An antibody Fv against Aphanomyces Aste57867_18108

Let me begin with a glycine, the second of a pair in a short loop between helices. It lay at the heart of our site on Aste57867_18108, a protein from Aphanomyces, and with no side chain in the way, its backbone was open to a partner. Every structure and binding effect I describe was computed, and none was measured.

The target, possibly one domain of the protein: MPPTAPTAAASKKTIEESFRGESTRRAYNTYQKQFEAFLQAHKGGIAPEAAGTEDCTDFFHDLYTRGKKARTIDLAKSALVALFNSKSIKPNPAQDAIARQYIVGLQKFNKKNNID

The starting antibody Fv: VH: QVQLTESGPGLVAPSQSLSITCTVSGFSLTLYGVHWVRQPPGKGLEWLVVITWNGGESYNSALKSRLSISKDNSKSQVFLKMNSLQTDDTAMYYCARLGYRAYWGQGTTLTVSS VL: DIELTQSPATLSVTPGDSVSLSCRASQSEDSVVHWYQQKSHESPRLLIKYYDLLGSGIPSRFSGSGSGTDFTLSINSVETEDFGMYFCQQYDKGLVTFGGGTKLEIK

Backbone model:
């Protein structure tokens, strides 16, 4: 078990916020690494900084074809938004209307076809 | 404007080595990978190698023992070396930026002849 | 490694015909194939991007389809500028594979 805060007892809220921050960071890092691997494998070896909106929606579709659910893919979108924000890329390719519309379209497709 | 230009020796004797340079403009080698592809006369395309944005290298497994790739990001140049040339290495050699939008050089002809 | 087999090797057609070119992968991939056109004495040109999207400036008479190991490039009403070579291509873990090509020629 990793060491925690200093010898003074931390509040329950502080401990919970530390855990939530790490869990979110790990999830984002997972999808960001998967996006980099996707770009290497399928987009000719480009840097994340060079990716555009269509590279993002292609990645989301790749996750869909691998069986990932719309909620999971929406989390992946959030991870990419964070990635591009961390690199100060403007406009953010993962926040483009086309990227949002893909996610909405997937949710509507799943609902209409009783997937879940 | 994205451009790629190959420069090579043209004619090389068997058993010698090939060195070809790809000079790029309109994009940074720190952001995009560059691929080498060859095409023997009257035949199809054969992928050789890539060097990725961060310096990763992947090789055609059949040719890996004879190929090497490197780049100089500051000079916008990618270098292909192929050892132990044979006559069936005669081809047009292209460098290309592949992916969502593909850009190809005009190619440079290599003839391997004794 | 993936091998891509294109068939037929040659298609002889009259302008106005509709044709289909086949590309078969040796391994099952949950990915798409890319299609290139190469006219005589020119570099290849991207026709079909990821997920059957047309490349920049590509006429709508071109379309891609298929899944698993079987992929098709369709040309609805062939025009004289369409004659040339057609190659399919896949990425696999950073590697690139091209098919052997199909020559589309005038009858």
């Amino acid at each position: 078990m990793p060491p925690t805060a200093p010898t003074a007892a931390a509040s329950k809220k502080t401990i919970e916020e530390s855990f939530r921050g790490e869990s979110t960071r790990r999830a984002y890092n997972t999808y960001q690494k998967q996006f980099e691997a996707f770009l290497q494998a399928h987009k000719g070896g480009i840097a994340p900084e060079a990716a555009g909106t269509e590279d993002c929606t292609d990645f989301f579709h790749d996750l869909y074809t691998r069986g990932k659910k719309a909620r999971t893919i929406d989390l992946a979108k959030s991870a990419l938004v964070a990635l591009f924000n961390s690199k100060s890329i403007k406009p953010n390719p993962a926040q483009d209307a086309i990227a949002r519309q893909y996610i909405v379209g997937l949710q509507k497709f799943n609902k209409k076809n009783n997937i879940d | 404007q994205v451009q790629l230009t190959e420069s090579g020796p043209g004619l090389v004797a068997p058993s010698q080595s090939l060195s070809i340079t790809c000079t790029v403009s309109g994009f940074s080698l720190t952001l995009y990978g560059v691929h080498w592809v060859r095409q023997p006369p009257g035949k199809g395309l054969e992928w050789l190698v890539v060097i990725t944005w961060n310096g990763g290298e992947s090789y055609n497994s059949a040719l890996k023992s004879r190929l090497s790739i490197s780049k100089d990001n500051s000079k916008s140049q990618v270098f292909l070396k192929m050892n132990s040339l044979q006559t069936d290495d005669t081809a047009m050699y292209y460098c290309a930026r592949l992916g969502y939008r593909a850009y190809w050089g005009q190619g440079t002809t290599l003839t391997v002849s004794s | 490694d993936i091998e891509l087999t294109q068939s037929p090797a040659t298609l002889s057609v009259t302008p106005g015909d509709s044709v289909s070119l086949s590309c078969r992968a040796s391994q099952s991939e949950d990915s798409v194939v890319h299609w290139y056109q190469q006219k005589s004495h020119e570099s290849p040109r991207l026709l079909i991007k990821y997920y059957d999207l047309l490349g920049s400036g590509i006429p709508s008479r071109f379309s891609g389809s298929g899944s698993g190991t079987d992929f098709t490039l369709s040309i609805n009403s062939v025009e004289t500028e369409d004659f040339g070579m057609y190659f399919c291509q896949q990425y696999d873990k950073g590697l690139v594979t091209f098919g052997g090509g199909t020559k589309l020629e005038i009858k």

Antibody residues carry HC for heavy chain or LC for light chain, numbered sequentially along each; unprefixed residues belong to the target. Our glycine was Gly45, in the loop from Lys43 to Ala47. The heavy chain began with hydrogen bonds to that loop's backbone, while the light chain reached His42 and Asp58 on the flanking helices. In each round, a script altered the working design, meaning the best so far.

1. With HC Trp53→His, in CDR-H2, the predicted grip on the target was looser than before. The tryptophan had lain against Ile46, Ala47 and Pro48 while its backbone hydrogen-bonded to Gly45. The variant could not be placed reliably, but a smaller, more polar ring plausibly covered that nonpolar patch less well.

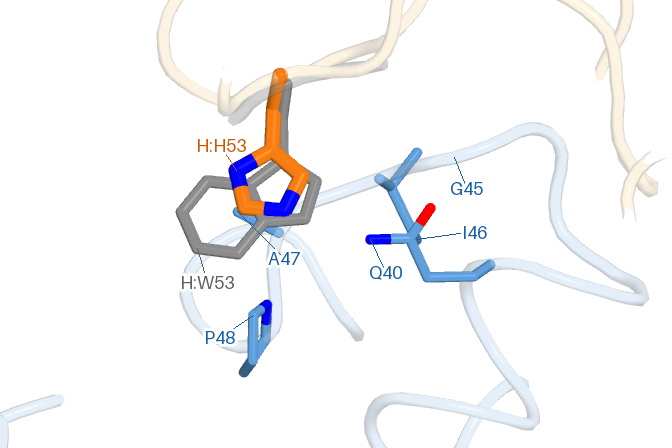
HC Trp53→His laid onto the earlier design's pose near Gly45, Ile46, Ala47 and Pro48, with the old side chain gray, the new one orange and target residues blue. Throughout, dashed lines are the polar contacts of just the one model drawn; the discussion ignores those that don't recur across predictions.

2. The HC Tyr32→Val variant, altered in CDR-H1, was predicted to be a weaker binder than the working design. The tyrosine had rested against Ile46 and Ala50. Valine's position remained uncertain, though I would infer that it was too short to replace the ring.

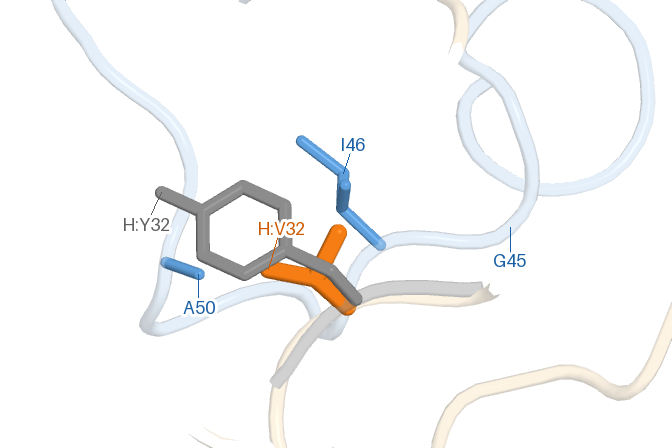
HC Tyr32→Val with target Gly45, Ile46 and Ala50.

3. Next to the working design, the variant combining HC Trp53→Phe and LC Tyr51→Ala was predicted to bind worse. HC Trp53 had covered the patch from Ile46 to Pro48, whereas LC Tyr51, in CDR-L2, had no consistent partner. With two substitutions and no trustworthy arrangement of the complex, neither could be singled out.

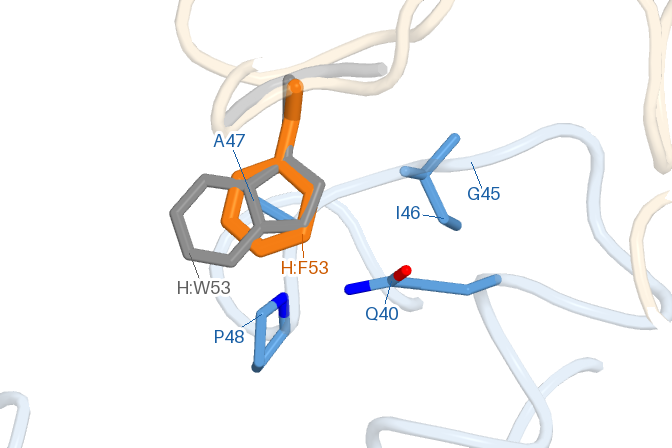
HC Trp53→Phe with target Gln40, Gly45, Ile46, Ala47 and Pro48.

4. As a result of HC Asn54→Val and LC Gly94→Ser, a great deal of predicted affinity was lost. The asparagine, in CDR-H2, had only grazed Gln40, and the glycine, in CDR-L3, had brushed Gln40 and Ala41. Such faint contacts did not explain so large a drop, and the variant's placement was unresolved.

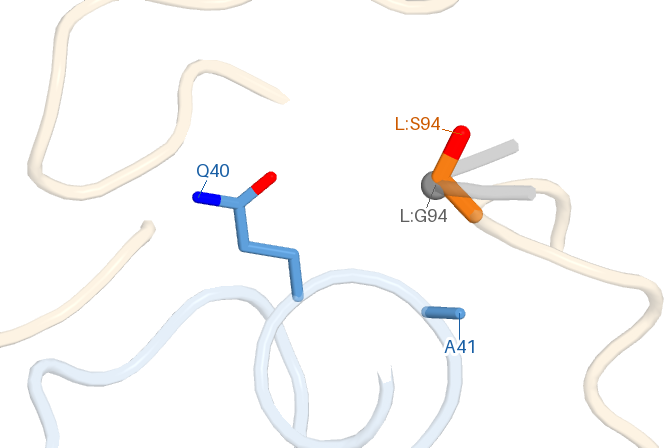
LC Gly94→Ser with target Gln40 and Ala41.

5. What happened with HC Leu31→Asp was that predicted binding went sharply down. This CDR-H1 leucine had made a backbone hydrogen bond with Ala47 and leaned against Ala47 and Glu49. No dependable model of the complex emerged. Losing a nonpolar side chain probably hurt, and a negative charge near Glu49 may have added to the cost.

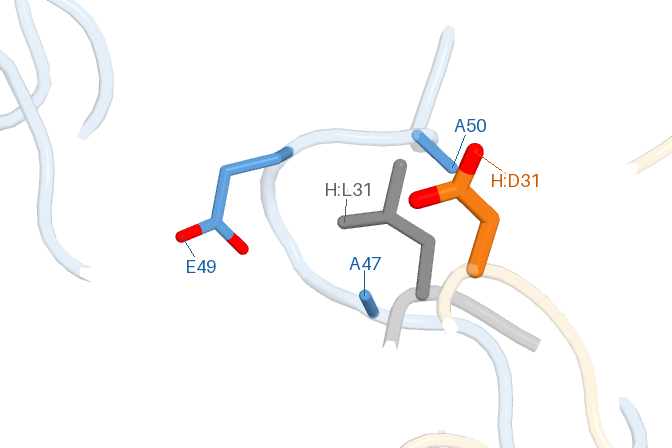
HC Leu31→Asp with target Ala47, Glu49 and Ala50.

6. With LC Asp30→Arg, in CDR-L1, the modelled grip was tighter than before. The aspartate had no regular partner, while the arginine reached Arg66. That put two positive charges close together, so the contact hardly explained the gain. Perhaps arginine better suited a helix that also carried Asp58 and Asp62. This variant became the working design.

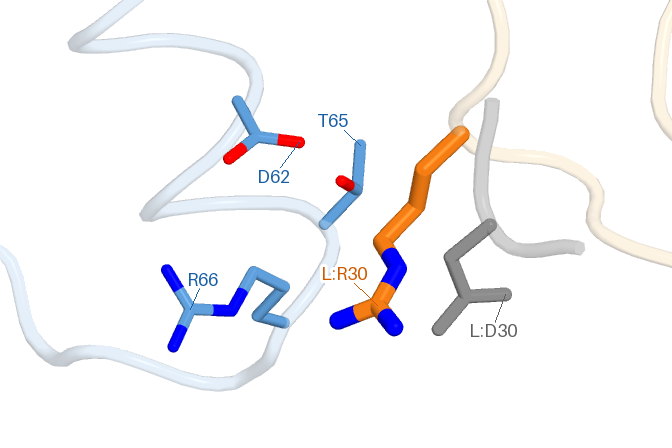
LC Asp30→Arg with target Asp62, Thr65 and Arg66.

7. The variant with HC His35→Leu and LC Gly94→Ile was predicted to be by far the weaker binder. In the working design, the histidine hydrogen-bonded to the backbone of Gly44, and the glycine had a backbone hydrogen bond with Ala41. Leucine could not supply histidine's bond, and isoleucine may have crowded the turn, but the variant's geometry was too uncertain to apportion blame.

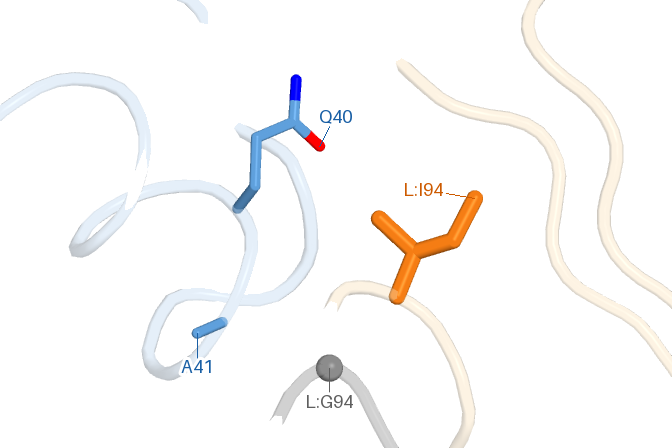
LC Gly94→Ile with target Gln40 and Ala41.

8. Next to the working design, the variant carrying HC Leu31→Tyr and HC Gly33→Glu was expected to bind far worse. These CDR-H1 positions had made backbone hydrogen bonds with Ala47 and Gly45, respectively. No convincing placement was found. Backbones pair at close range, so added bulk at either position could have pushed the loops apart.

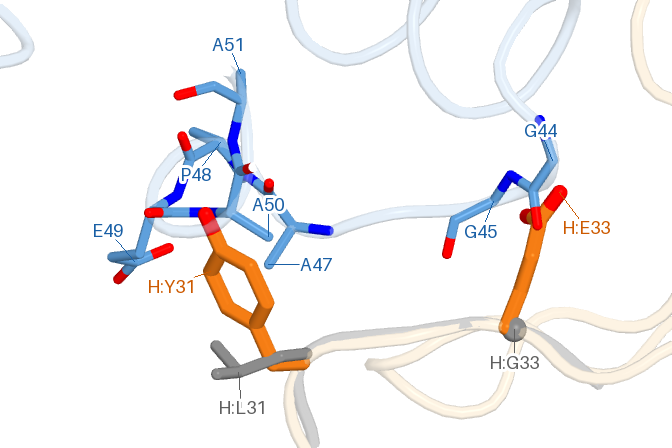
HC Leu31→Tyr and HC Gly33→Glu laid onto the earlier design's pose, beside target Gly44, Gly45 and Ala47 through Ala51.

9. As a result of HC Gly99→Glu, in CDR-H3, predicted affinity was lost. The glycine had skimmed Lys43 and Gly44. The glutamate met Ile46 instead, and LC Tyr91 gained contact with Gly44. Notice that added contact did not help here, possibly because a charged group had been set beside a nonpolar residue without a compensating partner.

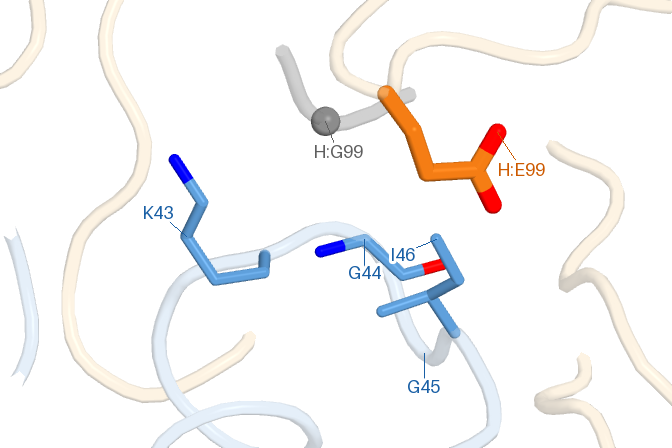
HC Gly99→Glu with target Lys43, Gly44, Gly45 and Ile46.

10. With HC Leu31→Ser, computed binding went down steeply. Leucine's backbone had bonded to Ala47, and the serine variant found no reliable position on the target. Since serine is neutral, charge repulsion could not be the whole story at this position. Leucine's nonpolar bulk may have helped hold the backbone in place.

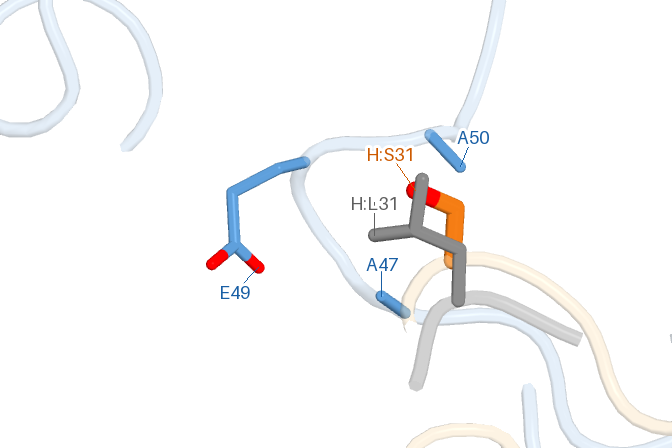
HC Leu31→Ser with target Ala47, Glu49 and Ala50.

11. HC Trp53→His came up again, now alongside LC Arg30, and its predicted grip was looser than the working design's. This time we could see the contacts. Histidine kept the backbone bond with Gly45 and still touched Ile46 and Ala47, but it lost Pro48 and the tryptophan's hydrogen bond to the Ile46 backbone. That supported the idea that the ring needed to cover the whole patch.

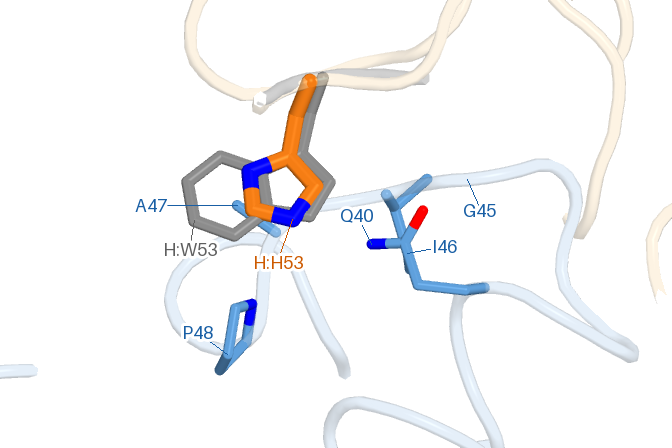
HC Trp53→His with target Gln40, Gly45, Ile46, Ala47 and Pro48.

12. The HC Leu31→Asn variant, built from the working design, was predicted to be much the weaker binder. Whether the backbone bond with Ala47 survived was unclear, because the complex could not be modelled with confidence. Asparagine is close to leucine in size, which suggested that nonpolar character mattered beyond simply filling space.

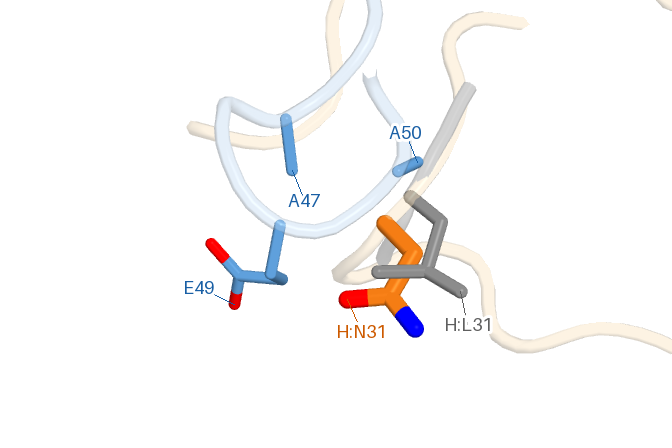
HC Leu31→Asn with target Ala47, Glu49 and Ala50.

13. Next to the working design, the variant with HC Gly33→Asp and LC Tyr91→Trp was predicted to bind much worse. The glycine had paired backbones with Gly45, and the tyrosine, in CDR-L3, had lain against His42. The new arrangement was uncertain. Both replacements of HC Gly33 had been acidic and accompanied by another substitution, so a need for glycine remained only an inference.

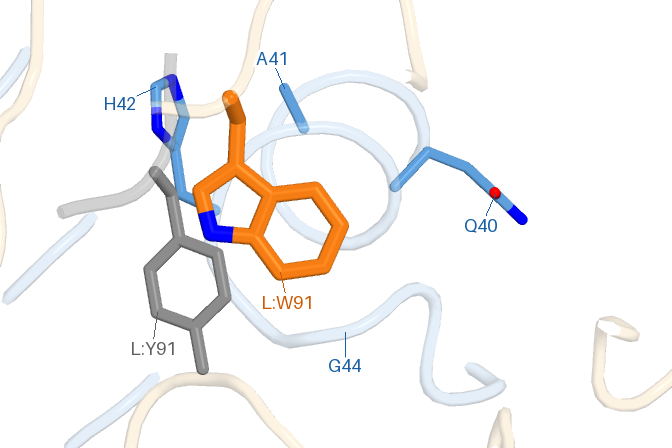
LC Tyr91→Trp with target Gln40, Ala41, His42 and Gly44.

14. As a result of HC Tyr100→Ser, in CDR-H3, predicted affinity was gained. The tyrosine had rested against Glu54. Serine kept that contact and added hydrogen bonds to Lys43 and Asp55, while LC Lys49, in the framework, formed a salt bridge with Glu54. HC Trp53 lost its bond to the Ile46 backbone. A small hydroxyl side chain apparently fitted this charged corner better than a large ring, and the substitution was carried forward.

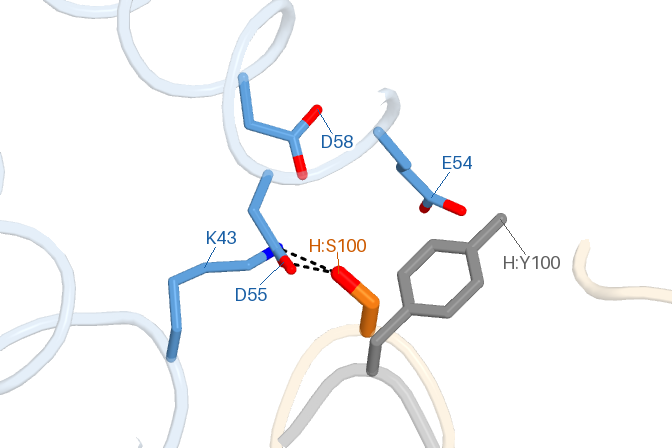
HC Tyr100→Ser with target Lys43, Glu54, Asp55 and Asp58.

15. What happened with HC Thr52→Gln and LC Lys93→Asp was that predicted binding went down. The threonine, in CDR-H2, had hydrogen-bonded to Gln40 and touched both Gln40 and Gly45; glutamine kept only the touch on Gln40. LC position 93 just brushed Ala41 either way, and HC Leu31 picked up contact with Glu49. Losing threonine's interactions seemed a likely cause, though the charge reversal could have contributed.

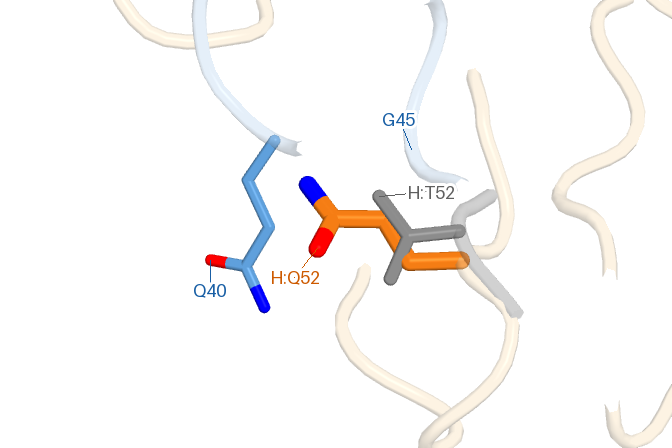
HC Thr52→Gln with target Gln40 and Gly45.

16. With HC Val50→Ser and HC Ser100→Gln, the computed grip was far looser than before. HC position 50 lost its light touch on Gly44. Glutamine hydrogen-bonded to Glu54 but gave up serine's bonds to Lys43 and Asp55, and LC Gly94 lost its backbone bond with Ala41. This fitted a preference for a small residue at HC position 100, without isolating it.

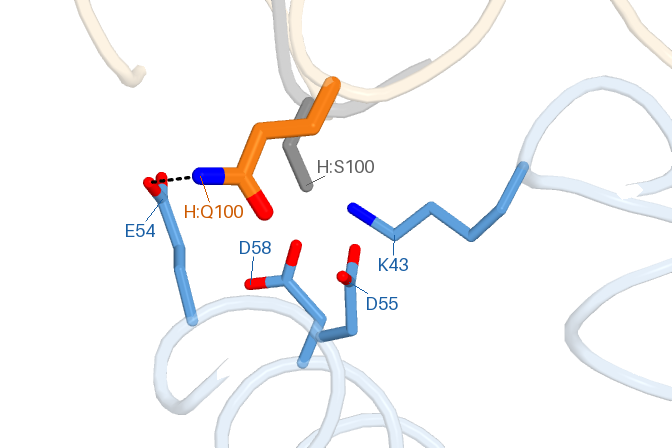
HC Ser100→Gln with target Lys43, Glu54, Asp55 and Asp58.

17. The variant with HC Trp53→Phe and LC Tyr91→Ile was predicted to be a stronger binder than the working design. Phenylalanine kept the Gly45 backbone bond and covered Gly45 through Pro48. Isoleucine stayed against His42 and added a hydrogen bond to it from its own backbone. LC Asp92 now touched His42, LC Lys93 paired backbones with Ala41, and HC Leu31 reached Ala50, although HC Thr52 no longer lay against Gln40. Perhaps the smaller side chains let both chains settle closer. Phenylalanine had been part of a losing pair in round 3, so I credit only the combination, which became the working design.

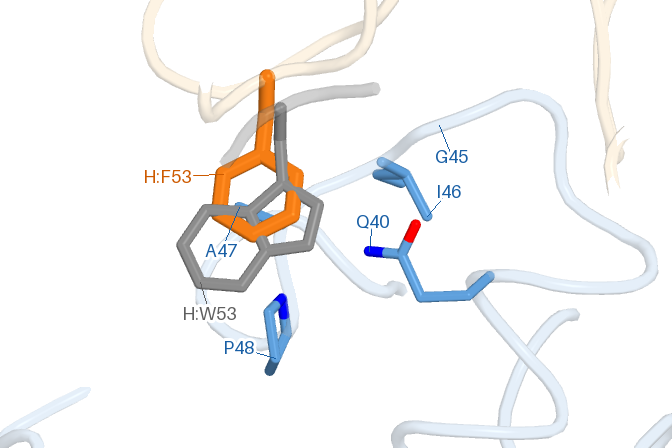
HC Trp53→Phe with target Gln40, Gly45, Ile46, Ala47 and Pro48.

18. Next to the working design, the HC Thr30→Ala variant was predicted to bind about equally well. Both side chains, at the edge of CDR-H1, only grazed Ala47, so there was presumably little to gain or lose. The threonine stayed.

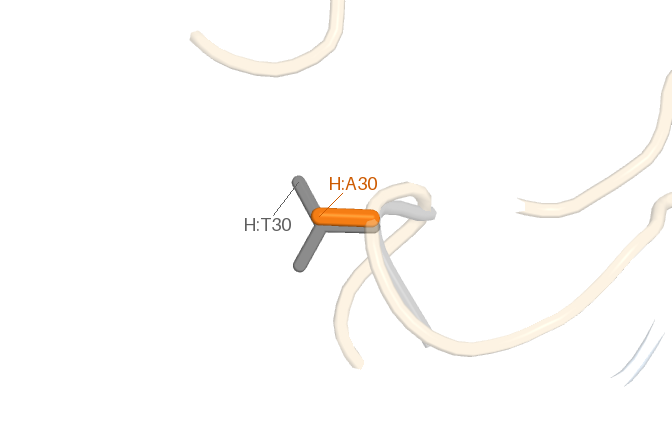
HC Thr30→Ala, with no target residue near enough to be drawn.

The best design overall was therefore the one from round 17, carrying HC Trp53→Phe, HC Tyr100→Ser, LC Asp30→Arg and LC Tyr91→Ile. It was predicted to bind far better than the start, with a confidently modelled interface. In that model, LC Arg30 formed a salt bridge with Asp62 while remaining close to Arg66.

Its sequence: VH: QVQLTESGPGLVAPSQSLSITCTVSGFSLTLYGVHWVRQPPGKGLEWLVVITFNGGESYNSALKSRLSISKDNSKSQVFLKMNSLQTDDTAMYYCARLGSRAYWGQGTTLTVSS VL: DIELTQSPATLSVTPGDSVSLSCRASQSERSVVHWYQQKSHESPRLLIKYYDLLGSGIPSRFSGSGSGTDFTLSINSVETEDFGMYFCQQIDKGLVTFGGGTKLEIK

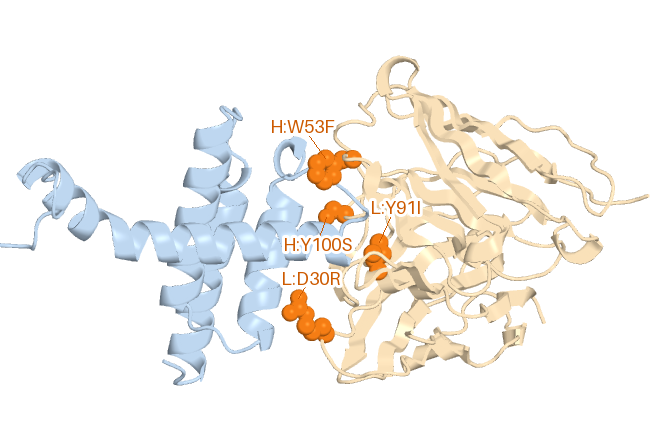
The whole final complex, with the target pale blue, the binder pale orange and side chains that differ from the start as orange spheres.

So what did this target want? The predictions favored close backbone recognition of its glycine loop, with HC Gly33 and HC Phe53 bonded to Gly45, HC Leu31 to Ala47, and the HC His35 side chain to Gly44. Around those bonds, they favored nonpolar cover for Ile46 through Pro48 and Ala50: leucine at HC 31, tyrosine at HC 32, and phenylalanine or tryptophan at HC 53, with a compact threonine at HC 52 beside Gly45.

On the helices, they favored a small hydrogen-bonding serine at HC 100 for Lys43 and Asp55, and positive charges at LC 49 and LC 30 for Glu54 and Asp62. LC Tyr50 lay against Asp58 and His61, while LC Ile91 through LC Gly94 held His42 and Ala41, largely through their backbone.

The predictions argued against small polar or acidic residues at HC 31, histidine at HC 53, valine at HC 32 and glutamate at HC 99. Less firmly, since those substitutions came only in pairs, they favored keeping HC Gly33, HC His35 and LC Gly94, all of which met the target at its backbone.